Side-chain replacements in a minibinder against a LytTR domain

The target was the HTH LytTR-type domain-containing protein from Jiulongibacter sediminis, or possibly just one domain of it.

Target sequence: MRNSNTLKNPEFRKRPFEMIHVGSRTELLPSEIVLISADISYSYIHLNDGRKLLVSTNIQKLQERLLGIKEMVRVHRSHMINVKYLKTFDEKRAALKNNLSCPISRRKKINLENALNN

Starting binder, 81 residues: MSEIEKRMMEAVKAFMDASLAIGLEGLLNWAYANEEKTRYTAELYAEGKDGPPEELTLTASNLEEFERLVREEAEKRLAKQ

A model of the two together, with the target as the first chain:
Amino acid sequence: MRNSNTLKNPEFRKRPFEMIHVGSRTELLPSEIVLISADISYSYIHLNDGRKLLVSTNIQKLQERLLGIKEMVRVHRSHMINVKYLKTFDEKRAALKNNLSCPISRRKKINLENALNN
Amino acid sequence: MSEIEKRMMEAVKAFMDASLAIGLEGLLNWAYANEEKTRYTAELYAEGKDGPPEELTLTASNLEEFERLVREEAEKRLAKQ
Repeated sequence: MRNSNTLKNPEFRKRPFEMIHVGSRTELLPSEIVLISADISYSYIHLNDGRKLLVSTNIQKLQERLLGIKEMVRVHRSHMINVKYLKTFDEKRAALKNNLSCPISRRKKINLENALNN
Repeated sequence: MSEIEKRMMEAVKAFMDASLAIGLEGLLNWAYANEEKTRYTAELYAEGKDGPPEELTLTASNLEEFERLVREEAEKRLAKQ
């Protein structure tokens, strides 16, 4: 077994207030999230500090848990962004913090425009 | 995502799939490599609803070794069925 003892802190989970569940016992603050992208039944969550997490909760359920968080916007059937980290966008793509980008669907662009005009 | 990151995450996904197959869930798994690409790390996490979580950190010196180690853990999970 080549399992080395932790070169990184295994206490990776956080305990802030207003957390959302992203797995069975794992919670994140919405403010930590830059981008959520779908991968079939899993989701990738890109965090503000550059970490990328793979979680077993699909993007539809993550969106449901993020209802009421004005900054979190579904911009594509496979992508949800935190507009706090939006740098720029055009008709087809959004550019985000940490050199991230994602597509914007025509049908969901209004969601982004509405969030930005608050 | 870079091709390296994609391959690392596909291996982690195999571990997550294996965990789900035996009734574990609550997966928050993480994979990363250092800038020099001399160290590849997976932080693997799986838990059952009522059991203690299983936490494991795997470190490899190259991408092929990383994929092998993580997929071997996935195979161990499936062998528990």

The target's site comprised the strand residues V22, G23, T26, D39, Y42, Y44 and R51 through V55, plus the loop residues S24, R25 and S56. All structures and binding effects described here were computed, and none was measured.

Initially, the binder's first helix laid M9, K13, M16, D17 and L20 across the target surface around Y42 and L54. Its first strand paired with the target's L54 backbone, while its second and third strands reached S24 and R25. Each candidate was built from, and compared with, the best design so far, called the working design.

The first candidate, M16→W + E55→M, was a poorer predicted binder. Binder M16 had rested against target Y42, L54, V55 and S56, whereas E55, in the third strand, had no stable contact. The candidate could not be placed reliably on the target. A rigid indole may fit badly where flexible methionine sat, though the two replacements were not separated.

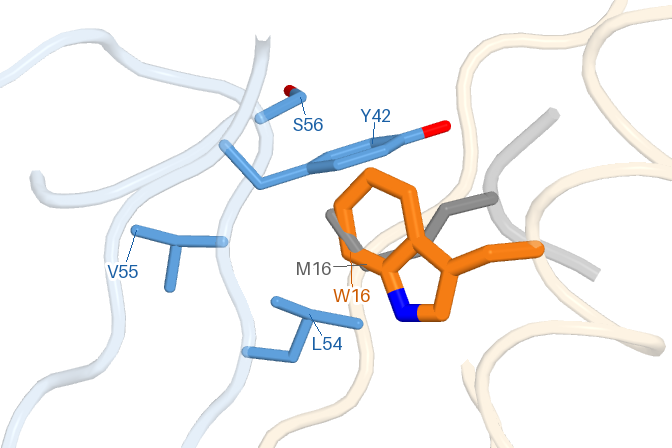
M16→W beside target Y42, L54, V55 and S56, with the old side chain gray, the new one orange and target residues blue. These views use one predicted model apiece and draw its polar contacts as dashes; only those that persist from model to model count as bonds in the text.

With M1→I + E47→Q, predicted binding was reduced. Binder M1 had only grazed target Y44 and K52, but E47, in the second strand, had hydrogen-bonded to S24 and the R25 backbone and formed a salt bridge with R25. Glutamine lacks the charge for that bridge, a possible cause, but no dependable binding geometry emerged to check it against.

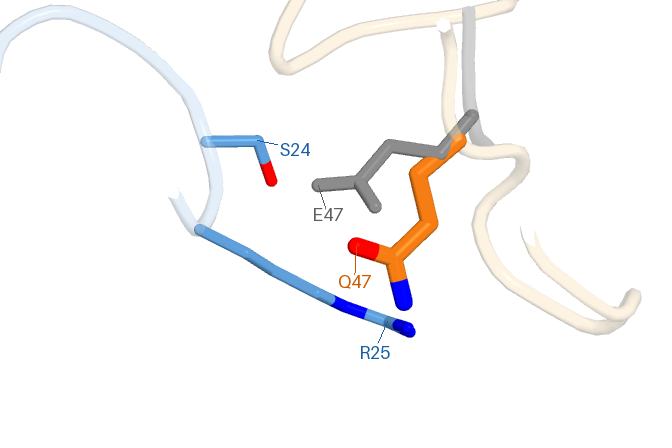
E47→Q near target S24 and R25, with the variant laid onto the earlier design's pose.

E43→K + E65→L was inferior by the score. Neither binder glutamate, in the second strand and second helix respectively, had touched the target consistently, yet the candidate's placement was uncertain. The pair made the binder more positive against an already basic target, but the contacts offered no explanation.

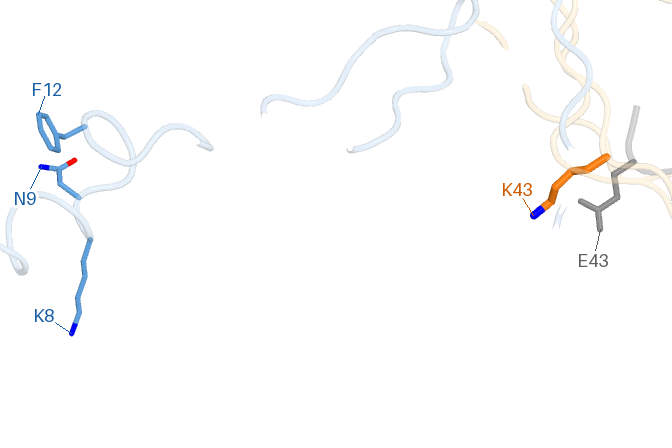
E43→K with target K8, N9 and F12.

After L28→F + E47→L, the modelled interface deteriorated. Binder L28, in the first strand, had leaned on target T26 and L53, and E47 had supplied polar bonds to the S24 and R25 loop. No trustworthy arrangement was found. Leucine's side chain cannot make those bonds and phenylalanine needs more room, so either replacement could have been responsible.

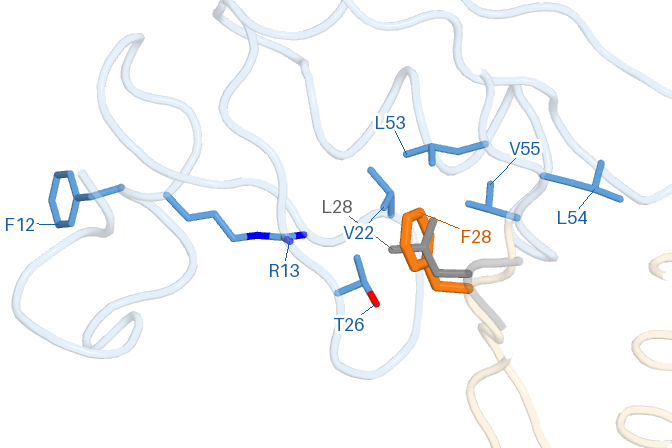
L28→F among target residues including V22, T26, L53 and V55.

Y32→A on its own weakened the modelled interaction. This first-strand binder tyrosine had no lasting target contact, but without it the complex was poorly defined. Its ring may have supported the binder's own fold, although the interface contacts could not show that.

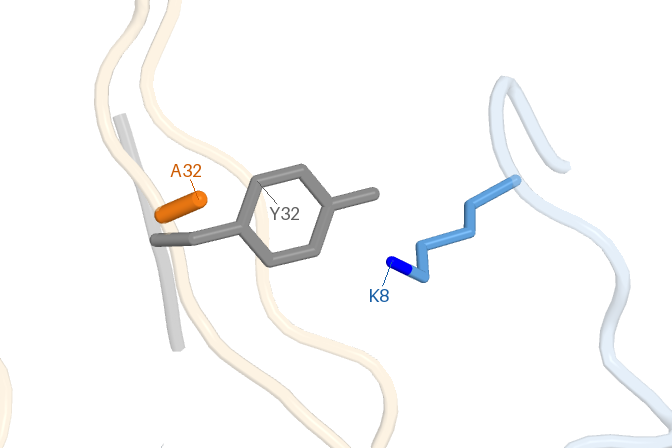
Y32→A near target K8, with the variant laid onto the earlier design's pose.

E25→K + N29→A was a far better predicted binder and became the working design. Binder loop residue E25 had brushed target S24, and the lysine made no persistent contact. In the first strand, A29 kept the backbone hydrogen bond that N29 had made with target L54.

The binder also shifted. Its G26 gained a backbone pairing with target S24 and its L28 reached G23, while M16 left S56 and E47 lost its hydrogen bonds to S24 and the R25 backbone. A small side chain at 29 may have let the strands settle together, but neither replacement was tested alone.

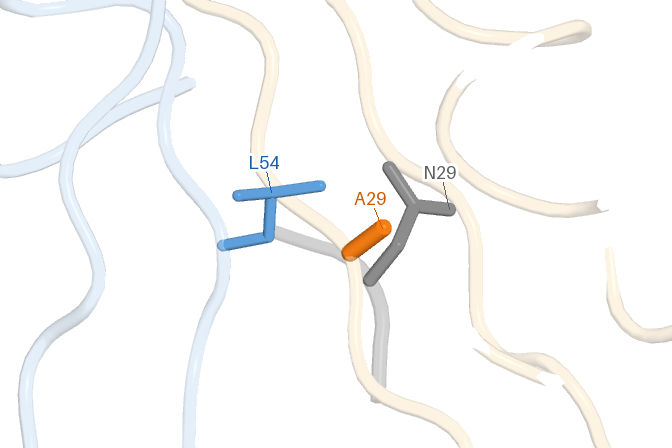
N29→A beside target L54.

Predicted binding fell with L27→P + W30→Y. In the binder's loop, proline preserved the backbone hydrogen bonds and packing that L27 had with target S56. In the first strand, tyrosine kept tryptophan's contacts with target R51 and L53 and added L47. Binder E47 came away from S24, but E5 and M9 gained contact with K52, and M16 with S56. These changes did not clearly account for the decline, though proline might have strained the loop.

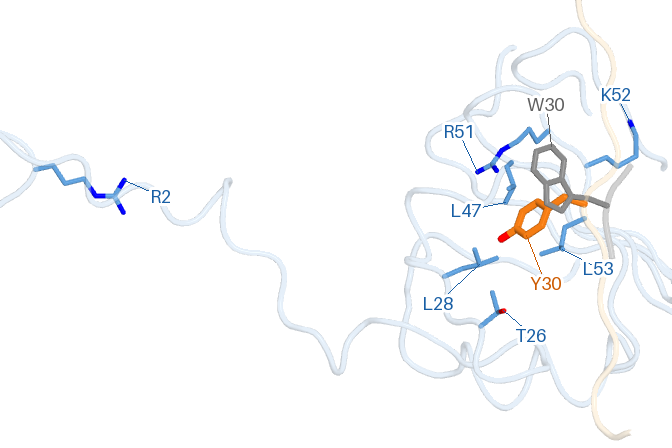
W30→Y with nearby target residues including L47, R51, K52 and L53.

M16→Y + A29→L was far inferior by the score. Binder M16 had nestled against target Y42, L54 and V55, and A29 had paired with the L54 backbone. The candidate had no reliable docking position. Both replacements added bulk next to the same target leucine, so crowding between helix and strand was a plausible reason.

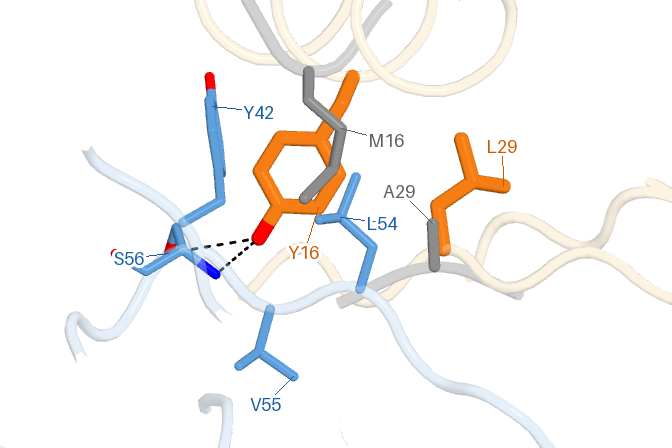
M16→Y and A29→L with target Y42, L54, V55 and S56.

L20→R left predicted binding essentially unchanged. Like leucine, the arginine in the binder's first helix lay against target Y42, presumably using its aliphatic stem, and it added a hydrogen bond to S41. The binder moved, however, and its L28 lost touch with target G23. The extra bond brought no net benefit, and leucine stayed.

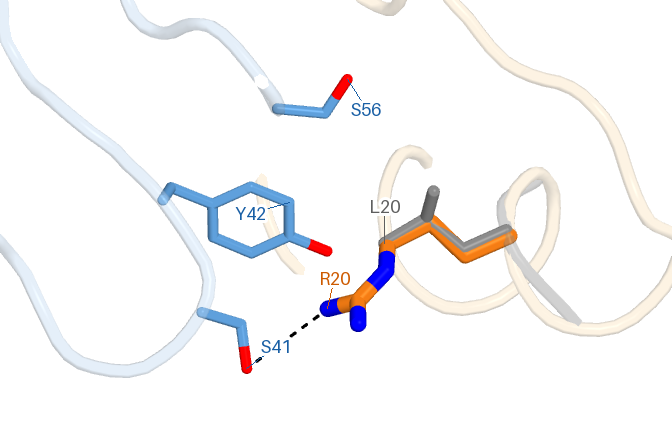
L20→R with target S41, Y42 and S56.

L27→M scored about level with the working design and was not kept. Methionine reproduced leucine's packing and backbone hydrogen bonds with target S56, as might be expected where the bonds come from the main chain. Binder M16 picked up S56, while L28 and E47 lost their contacts with target G23 and S24, respectively.

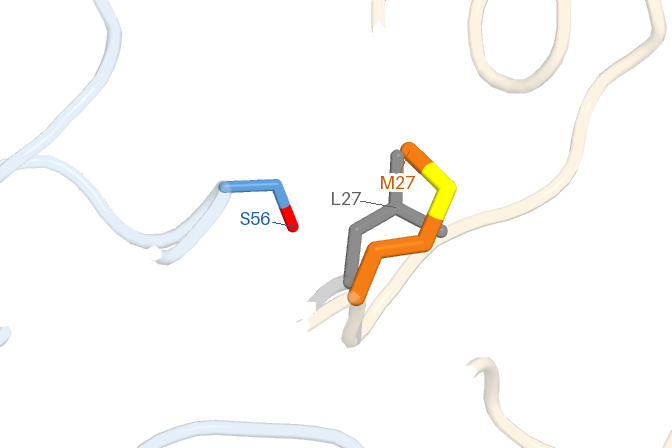
L27→M beside target S56.

The modelled interaction became much weaker with K13→A + A29→I. Binder K13 had formed a salt bridge with target D39 and rested on L54; alanine only skimmed Y42, Y44 and L54. I29 retained the backbone bond to L54. Some contacts appeared, including a salt bridge from binder E5 to target K52, but binder L20, L27 and E47 lost their packing against Y42, S56 and S24, respectively. The missing charge, the branched bulk at 29, or both could have unsettled the fit.

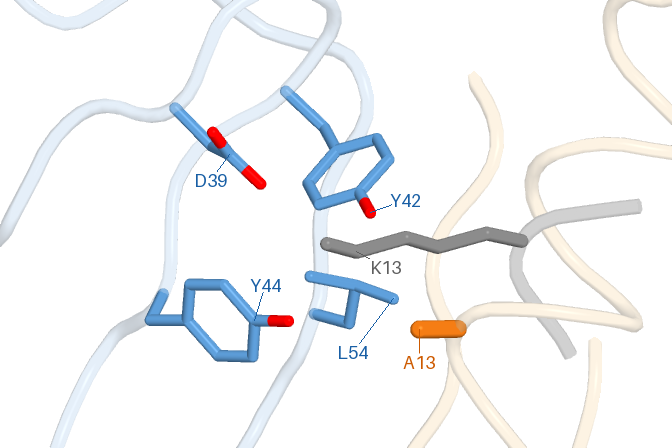
K13→A with target D39, Y42, Y44 and L54.

E43→I made no appreciable difference to predicted binding and was not adopted. Neither side chain engaged the target consistently from the binder's second strand. The negative charge here therefore seemed dispensable, at least in this working design.

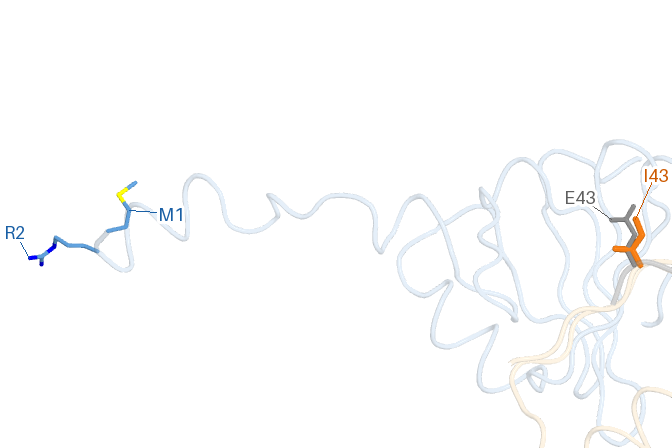
E43→I with target M1 and R2.

M9→L + M16→A was a much poorer predicted binder. Both positions lay in the binder's first helix. M9 had touched target L54, whereas leucine contacted Y44 and K52 instead. A16 kept contact with Y42 and made a backbone hydrogen bond to it, but no longer reached L54 or V55. Despite some new packing by the binder's first strand, its K13 bridge to D39 and G26 pairing with S24 disappeared. Uncovering L54 from both positions may have loosened the whole interface.

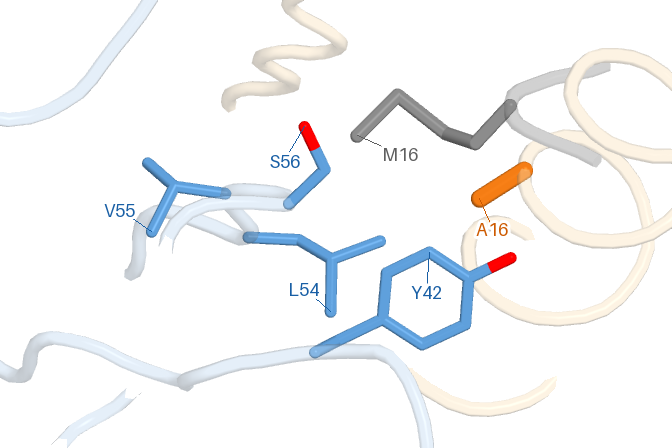
M16→A with target Y42, L54, V55 and S56.

The modelled interface deteriorated sharply with L28→F + E43→S. Binder L28 had fitted against target G23, T26 and V55, while phenylalanine touched T26 and L53. Position 43 remained out of steady contact. The binder shifted, gaining the E5 bridge to target K52 but losing the G26 and E47 contacts with S24. Since position 43 had tolerated isoleucine, the larger ring was the likelier cause, though serine was never tested alone.

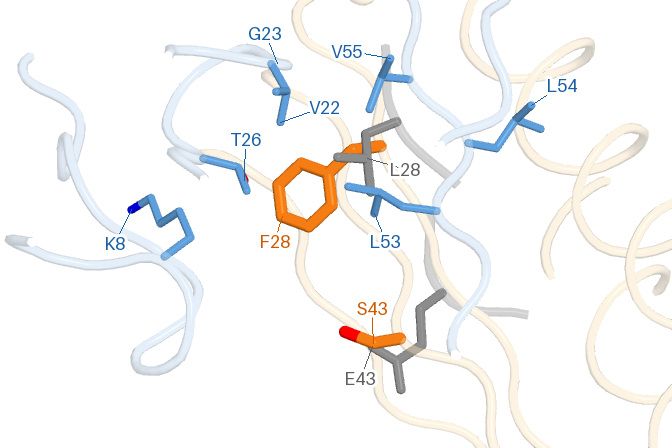
L28→F and E43→S with target residues including G23, T26, L53 and V55.

P52→A + P53→V improved predicted binding and became the working design. In the binder's third strand, P52 had made no regular contact and P53 had scarcely reached target S24. Now A52 lightly touched R25, and V53 sat against both S24 and R25. New hydrogen bonds ran from the backbones of binder G26 and A46 to S24, and from G51 to R25, although L28 lost G23. Proline restricts the backbone and lacks an amide hydrogen, so removing the pair may have let this edge adapt to the target loop.

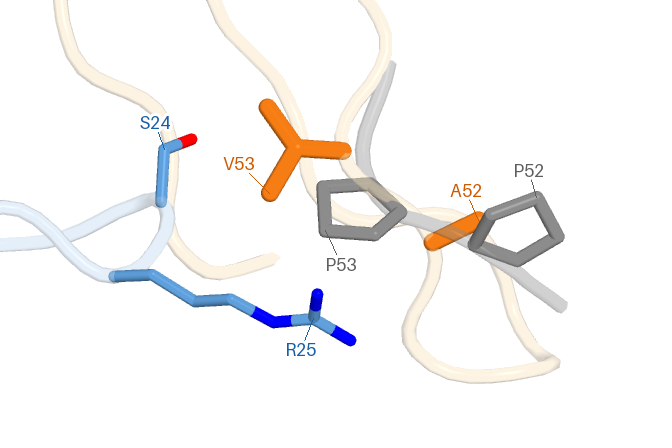
P52→A and P53→V beside target S24 and R25.

W30→Y, made alone on that design, was superior by the score and was retained. Tyrosine touched target R51 and L53 just as the binder's tryptophan had, so the contacts did not explain the gain; the smaller ring may simply have fitted more comfortably. The result cast suspicion on proline in the earlier L27→P + W30→Y candidate, although the working design had changed in between.

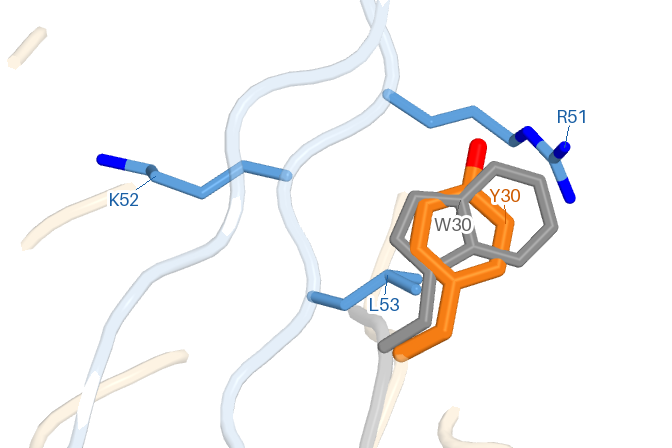
W30→Y with target R51, K52 and L53.

The best design overall thus carried E25→K + N29→A + W30→Y + P52→A + P53→V. It was a far better predicted binder than the start, and its interface was modelled with confidence.

Final binder sequence: MSEIEKRMMEAVKAFMDASLAIGLKGLLAYAYANEEKTRYTAELYAEGKDGAVEELTLTASNLEEFERLVREEAEKRLAKQ

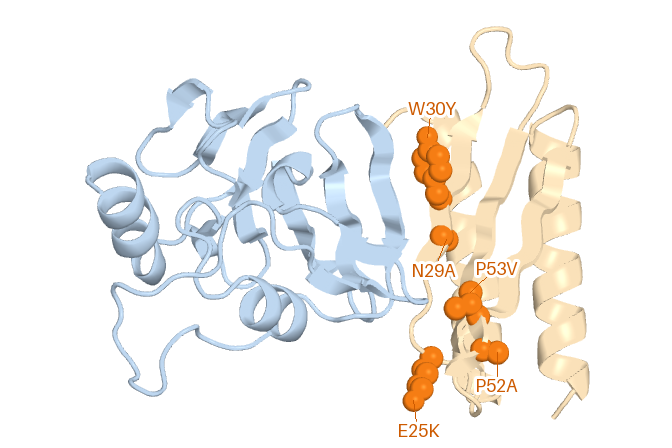
The whole final complex, with the target pale blue, the binder pale orange and side chains that differ from the start as orange spheres.

For this target, the predictions favored a binder helix covering the hydrophobic surface around Y42 and L54. On the binder, that meant flexible methionines at 9 and 16, a positive K13 facing target D39, and D17 hydrogen-bonding to Y42. Position 20 accepted leucine or arginine against the same ring.

Alongside the helix, they favored backbone bonds from binder G26, L27 and A29 to target S24, S56 and L54, respectively, with methionine also acceptable at 27. The preferred side chains were modest in size: leucine at 28 against target T26 and V55, alanine at 29, and tyrosine at 30 against R51 and L53. The target's S24 and R25 loop was best met by binder E47, the backbones of A46 and G51, and alanine and valine in place of the prolines at 52 and 53.

The predictions argued against aromatic rings or alanine at binder position 16, phenylalanine at 28, larger aliphatic residues at 29, proline at 27, and removing the charge at 13 or 47. Each of those warnings came from paired replacements and so remained tentative. Only Y32→A reduced predicted binding as a lone replacement, in the starting design, which suggested keeping that tyrosine even though it made no steady contact with the target.